The target is a bacterial DUF6883 domain-containing protein.

Target sequence: MRLPNAERALVDLDKLRDYCLNPAHPRGRHKAQVFASALGITAREAAWLRTAFLHAARAGDATPGAADAHGRRYHLDTSIIRPKGSALVRTTWIVRTGEDFPRLSSCYVL

Starting nanobody sequence: QWQLVESGGGLVQAGGSLRLSCTASGFTISDYFSGWYRQTAGNEREWVAFITIDGETDYADSVKGRFTISRDNAKNTVYLQMNSLKPEDTAVYYCATTYYSGNVLSFYWGQGTPVTVSS

In silico complex, binder last:
């Protein structure tokens, strides 16, 4: 299925730079290491990766997940092909209670 | 057949300006995310700028305030205006469109246009 209102999807660039692609982040550093080794994607590529995730959100096939008091979750798996290599990347999204558009919650190489 | 053709590269003195063009054929460039990348010898291609389907733009920190990406839909062309050029901007510049099919995201690349900035 498609993400709800995917054309209004939000990807926070600071979350990508400071968490998912930050090799010094206590919880995100392993994600950052795999992005770098598999795809050559580091914090310098955060803006590109944000664009890639926005494109994938609009065109991709999402899987609905859990819903709770915070909202409804989805994940979307996209193969990303780069000169260094290719990998399957999972993005996770939430449509928060009281909102009607998806926000990127996490991303990682599978 | 899809093609992206870059032009406008060349030799320029530091502080000068160039405008690169990327003309698409076989598809409508405004239907896709487009961007500029550059590559120096022995290094991976680095992102420079992109423009979205809706016309929003973003830039690498190293070029913000000096470079401007734009699109002319009637000419099916994306531009990179490069001002206040520095020797560090010397590279082969590539236009790329993000291609998405079957949950696969990949790049479609032009041939590249070399830019040399002399001190």
């Amino acid at each position: 299925m498609r993400l709800p209102n995917a054309e209004r999807a939000l990807v926070d660039l600071d979350k990508l730079r400071d968490y998912c692609l930050n090799p010094a982040h206590p919880r995100g550093r392993h994600k950052a290491q795999v992005f770098a080794s598999a795809l050559g994607i580091t914090a310098r590529e955060a803006a590109w990766l944000r664009t890639a995730f926005l494109h994938a959100a609009r065109a991709g096939d999402a899987t609905p997940g859990a819903a709770d008091a915070h909202g409804r979750r989805y994940h979307l798996d996209t193969s990303i092909i780069r000169p260094k290599g290719s990998a399957l990347v999972r993005t996770t999204w939430i449509v928060r209670t009281g909102e009607d558009f998806p926000r990127l919650s996490s991303c990682y190489v599978l | 057949q899809w093609q992206l053709v870059e032009s406008g590269g060349g030799l320029v003195q530091a502080g000068g300006s160039l405008r690169l063009s990327c003309t698409a054929s076989g598809f409508t460039i405004s239907d896709y995310f487009s961007g500029w990348y550059r590559q120096t010898a022995g290094n991976e291609r680095e992102w420079v700028a992109f423009i979205t389907i809706d016309g929003e733009t973003d830039y690498a920190d190293s070029v913000k305030g000096r470079f401007t990406i734009s699109r002319d839909n009637a000419k099916n062309t994306v531009y990179l205006q490069m001002n206040s050029l520095k020797p560090e901007d010397t590279a082969v510049y590539y236009c790329a469109t993000t291609y998405y099919s079957g949950n696969v995201l990949s790049f479609y690349w032009g041939q590249g246009t070399p830019v040399t900035v002399s001190s």

All structures and effects on binding here are computed, not measured, and reflect how a structure prediction model judges the interface.

## Mutant 1: F50L/Y100R

F50L/Y100R, in the binder's CDR2 and CDR3, is predicted to weaken binding. Two aromatic rings give way to a smaller hydrophobe and a positive charge. Neither design docks reliably, so contacts cannot explain the loss. The starting sequence remains the template, the best design so far.

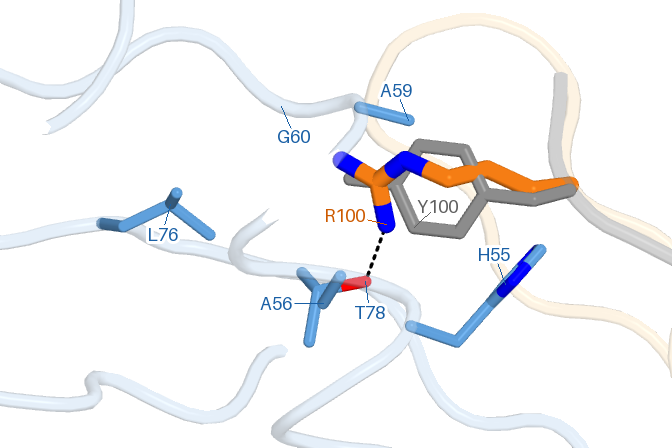
Y100R, with the old side chain in gray, the new in orange, and target residues including H55, A56 and T78 in blue. The close-ups each come from a single predicted structure, whose polar contacts are dashed; the text follows the consensus of the predictions, so the two can differ.

## Mutant 2: F107V

With F107V in CDR3, predicted affinity decreases. Valine is smaller than phenylalanine but still hydrophobic. The binder's placement remains uncertain, leaving the cause unknown, and the swap is dropped.

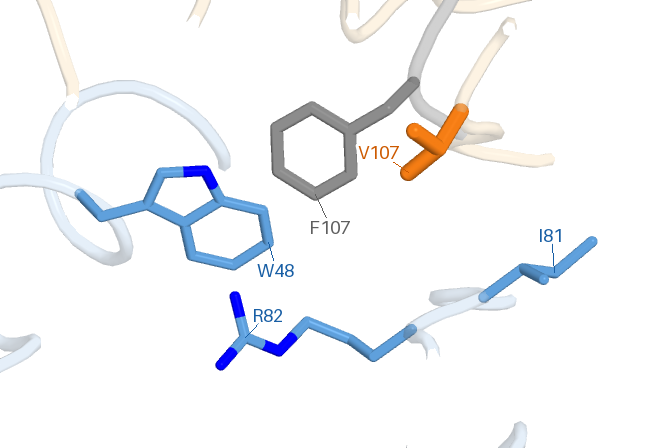
F107V beside target W48, I81 and R82.

## Mutant 3: F107S

F107S is predicted to strengthen binding greatly. The binder now takes up a defined position, although S107 makes no consistent contact with the target. The benefit may be indirect: a small polar residue could let CDR3 settle in a way that phenylalanine and valine do not. This mutant becomes the template.

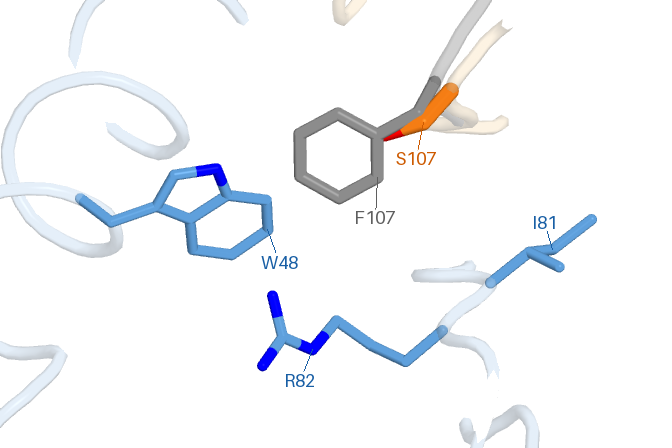
F107S with target W48, I81 and R82.

## Mutant 4: F33W/D58Y

Predicted affinity increases with F33W/D58Y. In CDR1, F33 lies against the target helix at W48, T51 and A52, and the larger tryptophan also reaches H55. In CDR2, both aspartate and tyrosine at position 58 touch target A47, whose methyl group probably suits a ring better than a charge. Both swaps are carried forward.

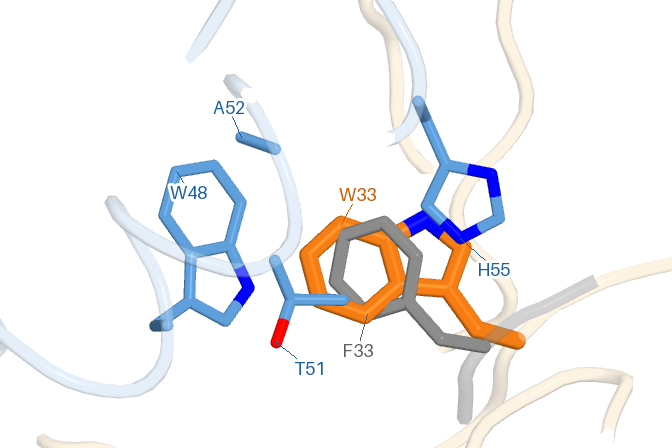
F33W against target W48, T51, A52 and H55.

## Mutant 5: W33F

The reversion W33F leaves predicted affinity about the same. Phenylalanine now covers the same target residues as tryptophan, including H55. Either ring seems to serve, which points to D58Y as the main source of the previous gain. The template keeps W33.

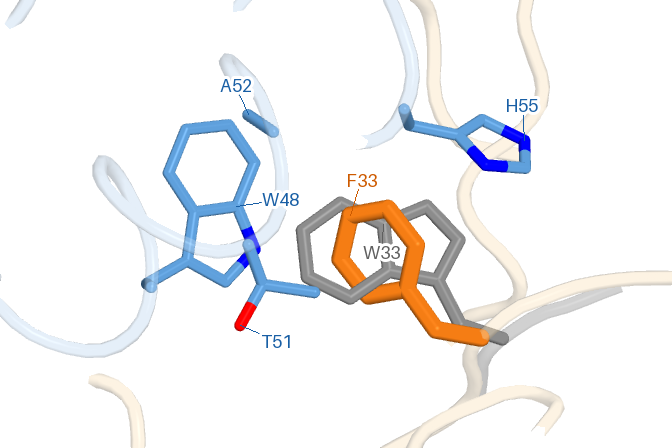
W33F with target W48, T51, A52 and H55.

## Mutant 6: F50H

F50H in CDR2 brings a large increase in predicted affinity. Phenylalanine rests on target A47, W48 and T51. Histidine gives up A47, holds the other two and adds a hydrogen bond to T51, while binder W47 gains contact with target W48. A ring with polar nitrogens plausibly suits this spot because it can both pack against tryptophan and partner a threonine. H50 joins the template.

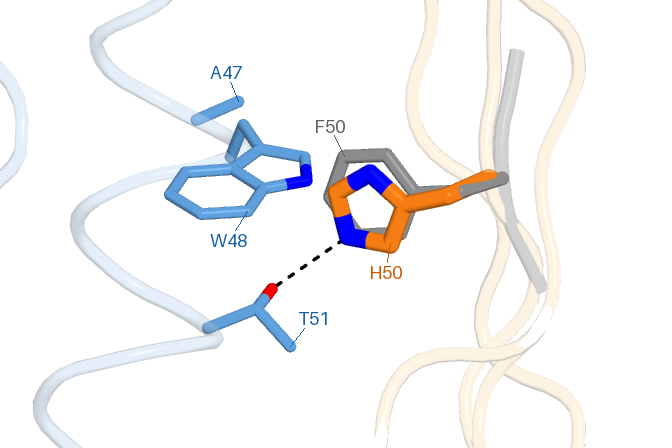
F50H beside target A47, W48 and T51.

## Mutant 7: W33F/I53S

W33F/I53S has little effect on predicted binding. Position 33 keeps its helix contacts, but serine at CDR2 position 53 only grazes target H55, where isoleucine sits snugly. New contacts, from binder H50 to target A47 and binder S106 to target I81, may offset that loss. The template is unchanged.

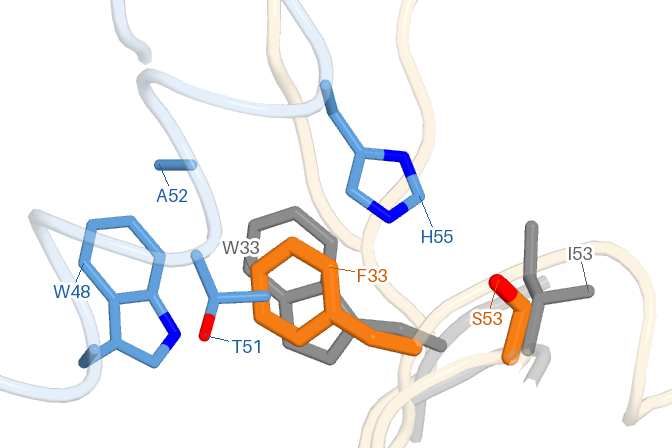
W33F/I53S with target W48, T51, A52 and H55.

## Mutant 8: Y58L/Y100W

Y58L/Y100W is predicted to weaken binding. In the current template, Y58 touches target A47 and hydrogen-bonds to target R50. Leucine has no hydroxyl for that bond and merely brushes A47 and T51. Binder Y100 spans target A56, A59, G60 and T78, whereas tryptophan trades A59 and G60 for H55. Either swap could be responsible, and neither is kept.

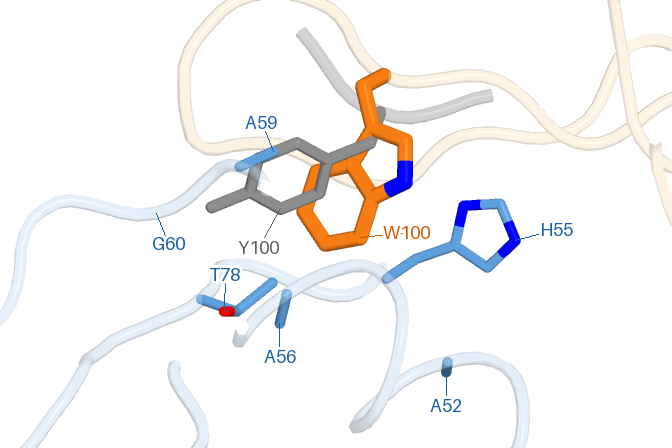
Y100W among target H55, A56, A59, G60 and T78.

## Mutant 9: L105G

Predicted affinity decreases sharply with L105G in CDR3. The leucine side chain nestles among target W48, A52 and I80, while its backbone hydrogen-bonds to the target strand at S79 and I81. With glycine, the binder no longer docks reliably, probably because a hydrophobic anchor is gone and the loop is more flexible. L105 stays.

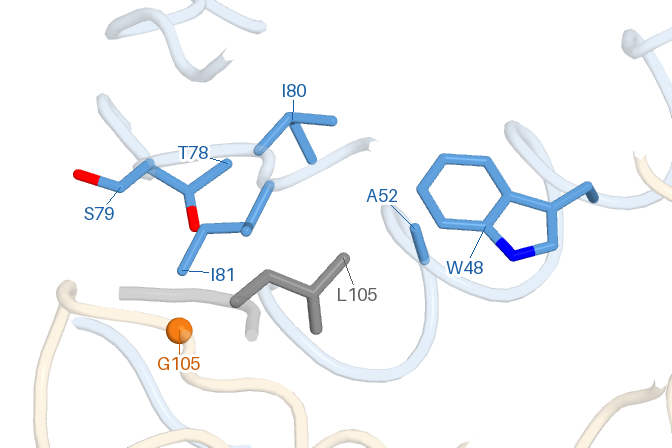
L105G with target W48, A52 and T78 through I81.

## Mutant 10: L105I

L105I is predicted to bind about as well as the template. Isoleucine preserves the backbone bonds and the contacts with target A52 and I80, exchanging W48 for T78. Binder N103 also gains a hydrogen bond to the backbone of target D77, and binder S106 meets target I81. An aliphatic side chain of equal size appears acceptable, but the template retains leucine.

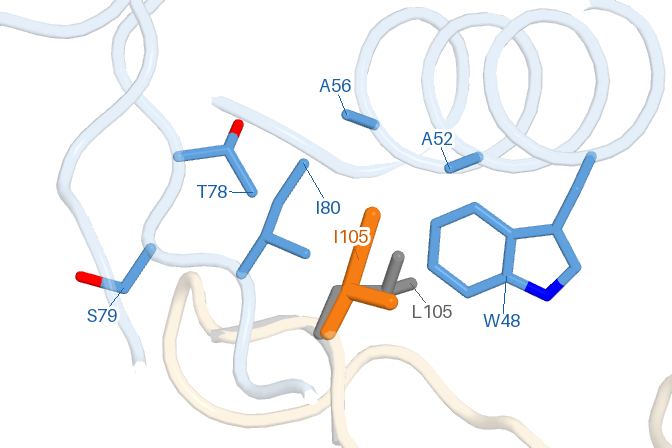
L105I among target W48, A52, T78 and I80.

## Mutant 11: L105Y

L105Y is predicted to weaken binding greatly. Tyrosine keeps the strand pairing, touches target A52, H55, T78 and I80, and hydrogen-bonds to the backbone of A52 and A56. However, it loses target W48, binder R45 leaves target P83, and binder Y58 loses its bond to target R50. The bulky ring may shift the whole binder, so that local gains cost contacts farther away. The swap is discarded.

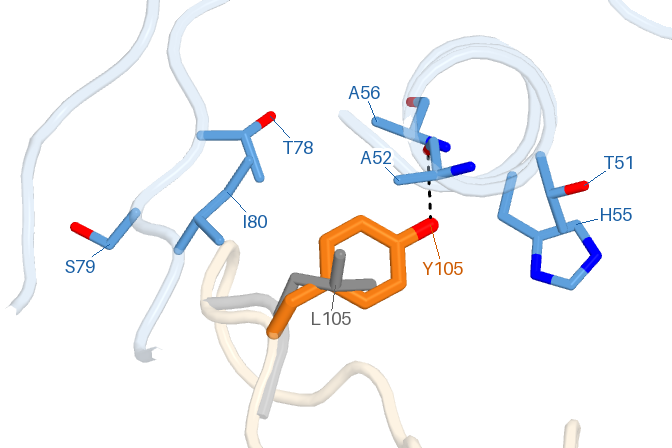
L105Y beside target A52, H55, A56, T78 and I80.

## Mutant 12: H50N

With H50N, predicted affinity decreases steeply. Asparagine is polar too, but it only skims target W48 and T51 and lacks histidine's hydrogen bond to T51. Binder Y58 also slips off target A47, although binder S106 picks up target I81. Taken with the phenylalanine result, this suggests that position 50 needs both a ring's reach and a polar group. H50 is retained.

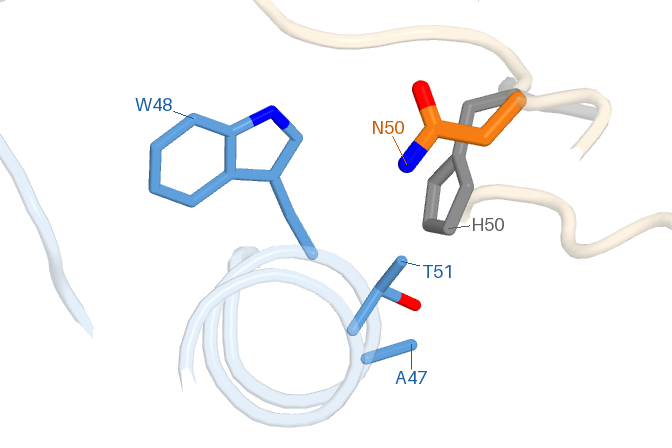
H50N with target A47, W48 and T51.

## Mutant 13: L105V

L105V causes a large decrease in predicted affinity. Valine maintains the backbone bonds and touches target W48 and A52, but no longer reaches I80. Binder Y37 also stops packing against target W48. The series suggests a narrow size window between helix and strand: glycine and valine are too small, tyrosine is too large, and leucine and isoleucine fit. The template stands.

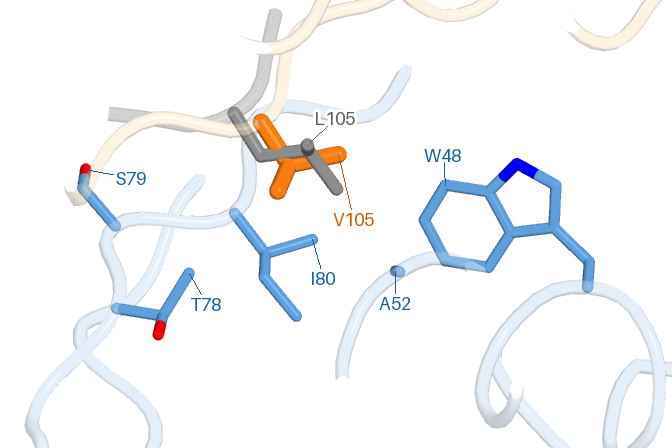
L105V among target W48, A52, T78, S79 and I80.

## Mutant 14: W33H/N103K

W33H/N103K is predicted to weaken binding severely. In the template, W33 covers the target helix and N103 in CDR3 pairs with the backbone of target S79. The mutant has no dependable placement. A smaller, more polar ring may cover the helix poorly, or lysine may disturb the loop, but the effects cannot be separated. Both swaps are dropped.

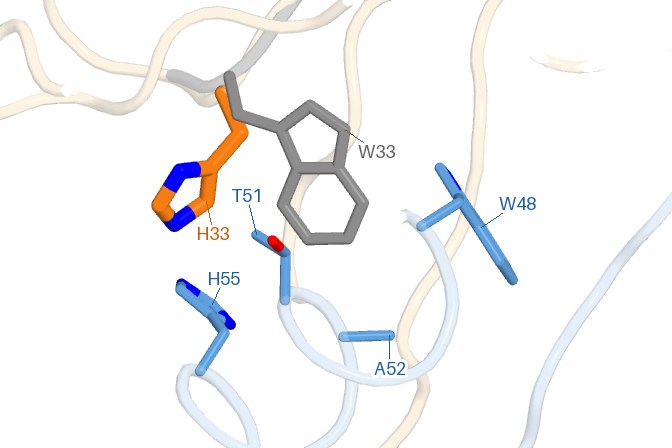
W33H against target W48, T51, A52 and H55.

## Mutant 15: T52H

Predicted affinity decreases with T52H in CDR2. Threonine makes only glancing contact with target T51, while histidine leans on target H55. Binder S106 gains target I81, but the bond from binder Y58 to target R50 disappears. That bond is also lost in mutants 8 and 11, which suggests it matters, and the larger side chain may nudge CDR2 out of place. The template keeps T52.

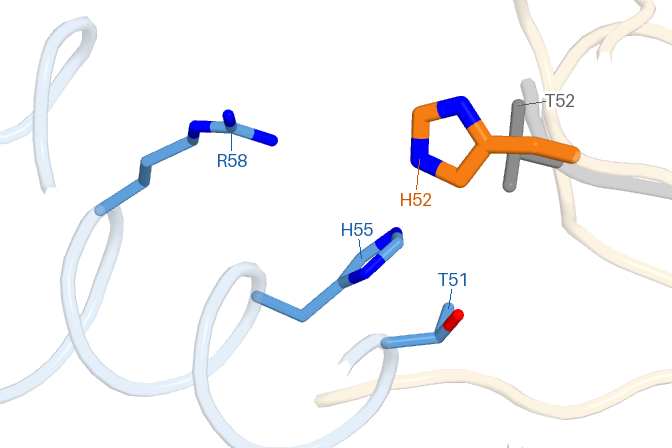
T52H beside target T51, H55 and R58.

## Mutant 16: N103S/V104Y

The CDR3 pair N103S/V104Y is predicted to weaken binding. Serine preserves the backbone bond to target S79, and tyrosine lies over target S79 and I81 as valine does. Binder D54 even gains a salt bridge to target R58, so the contacts do not account for the decline. Neither swap is adopted.

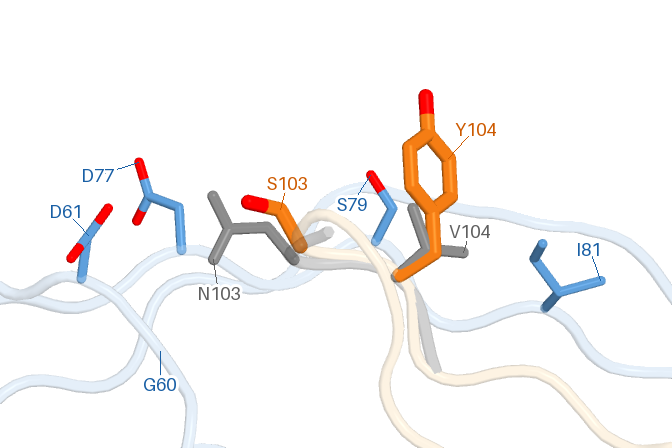
N103S/V104Y with target G60, D61, D77, S79 and I81.

## The final template

The best design is mutant 6, which carries F33W/F50H/D58Y/F107S. Its interface is modelled with confidence, and it is predicted to bind far more strongly than the starting nanobody.

Final sequence: QWQLVESGGGLVQAGGSLRLSCTASGFTISDYWSGWYRQTAGNEREWVAHITIDGETYYADSVKGRFTISRDNAKNTVYLQMNSLKPEDTAVYYCATTYYSGNVLSSYWGQGTPVTVSS

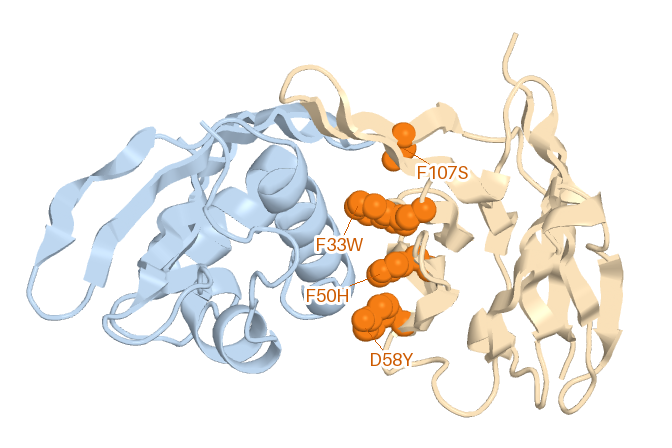
The final complex, with the target in pale blue, the binder in pale orange and the side chains that differ from the start as orange spheres.

## What this target wants

The predictions favor a binder that covers the target helix around W48, T51 and A52 while pairing its CDR3 backbone with the strand at S79 and I81. Between the two, binder position 105 does best with leucine or isoleucine. Along the helix, the favored binder residues are histidine at 50, tryptophan or phenylalanine at 33, and tyrosine at 58. Serine is preferred at 107, despite having no stable contact.

Binder Y100 and V104 extend the interface, though neither is swapped alone. The framework contributes as well: Y37 and W47 meet target W48, R45 and W109 meet target P83, and E44 forms a salt bridge with target K84.

In the binder, the predictions argue against glycine, valine or tyrosine at 105, asparagine at 50, histidine at 52, and phenylalanine or valine at 107. They favor side chains that fit without disturbing their neighbors over those that simply add a contact.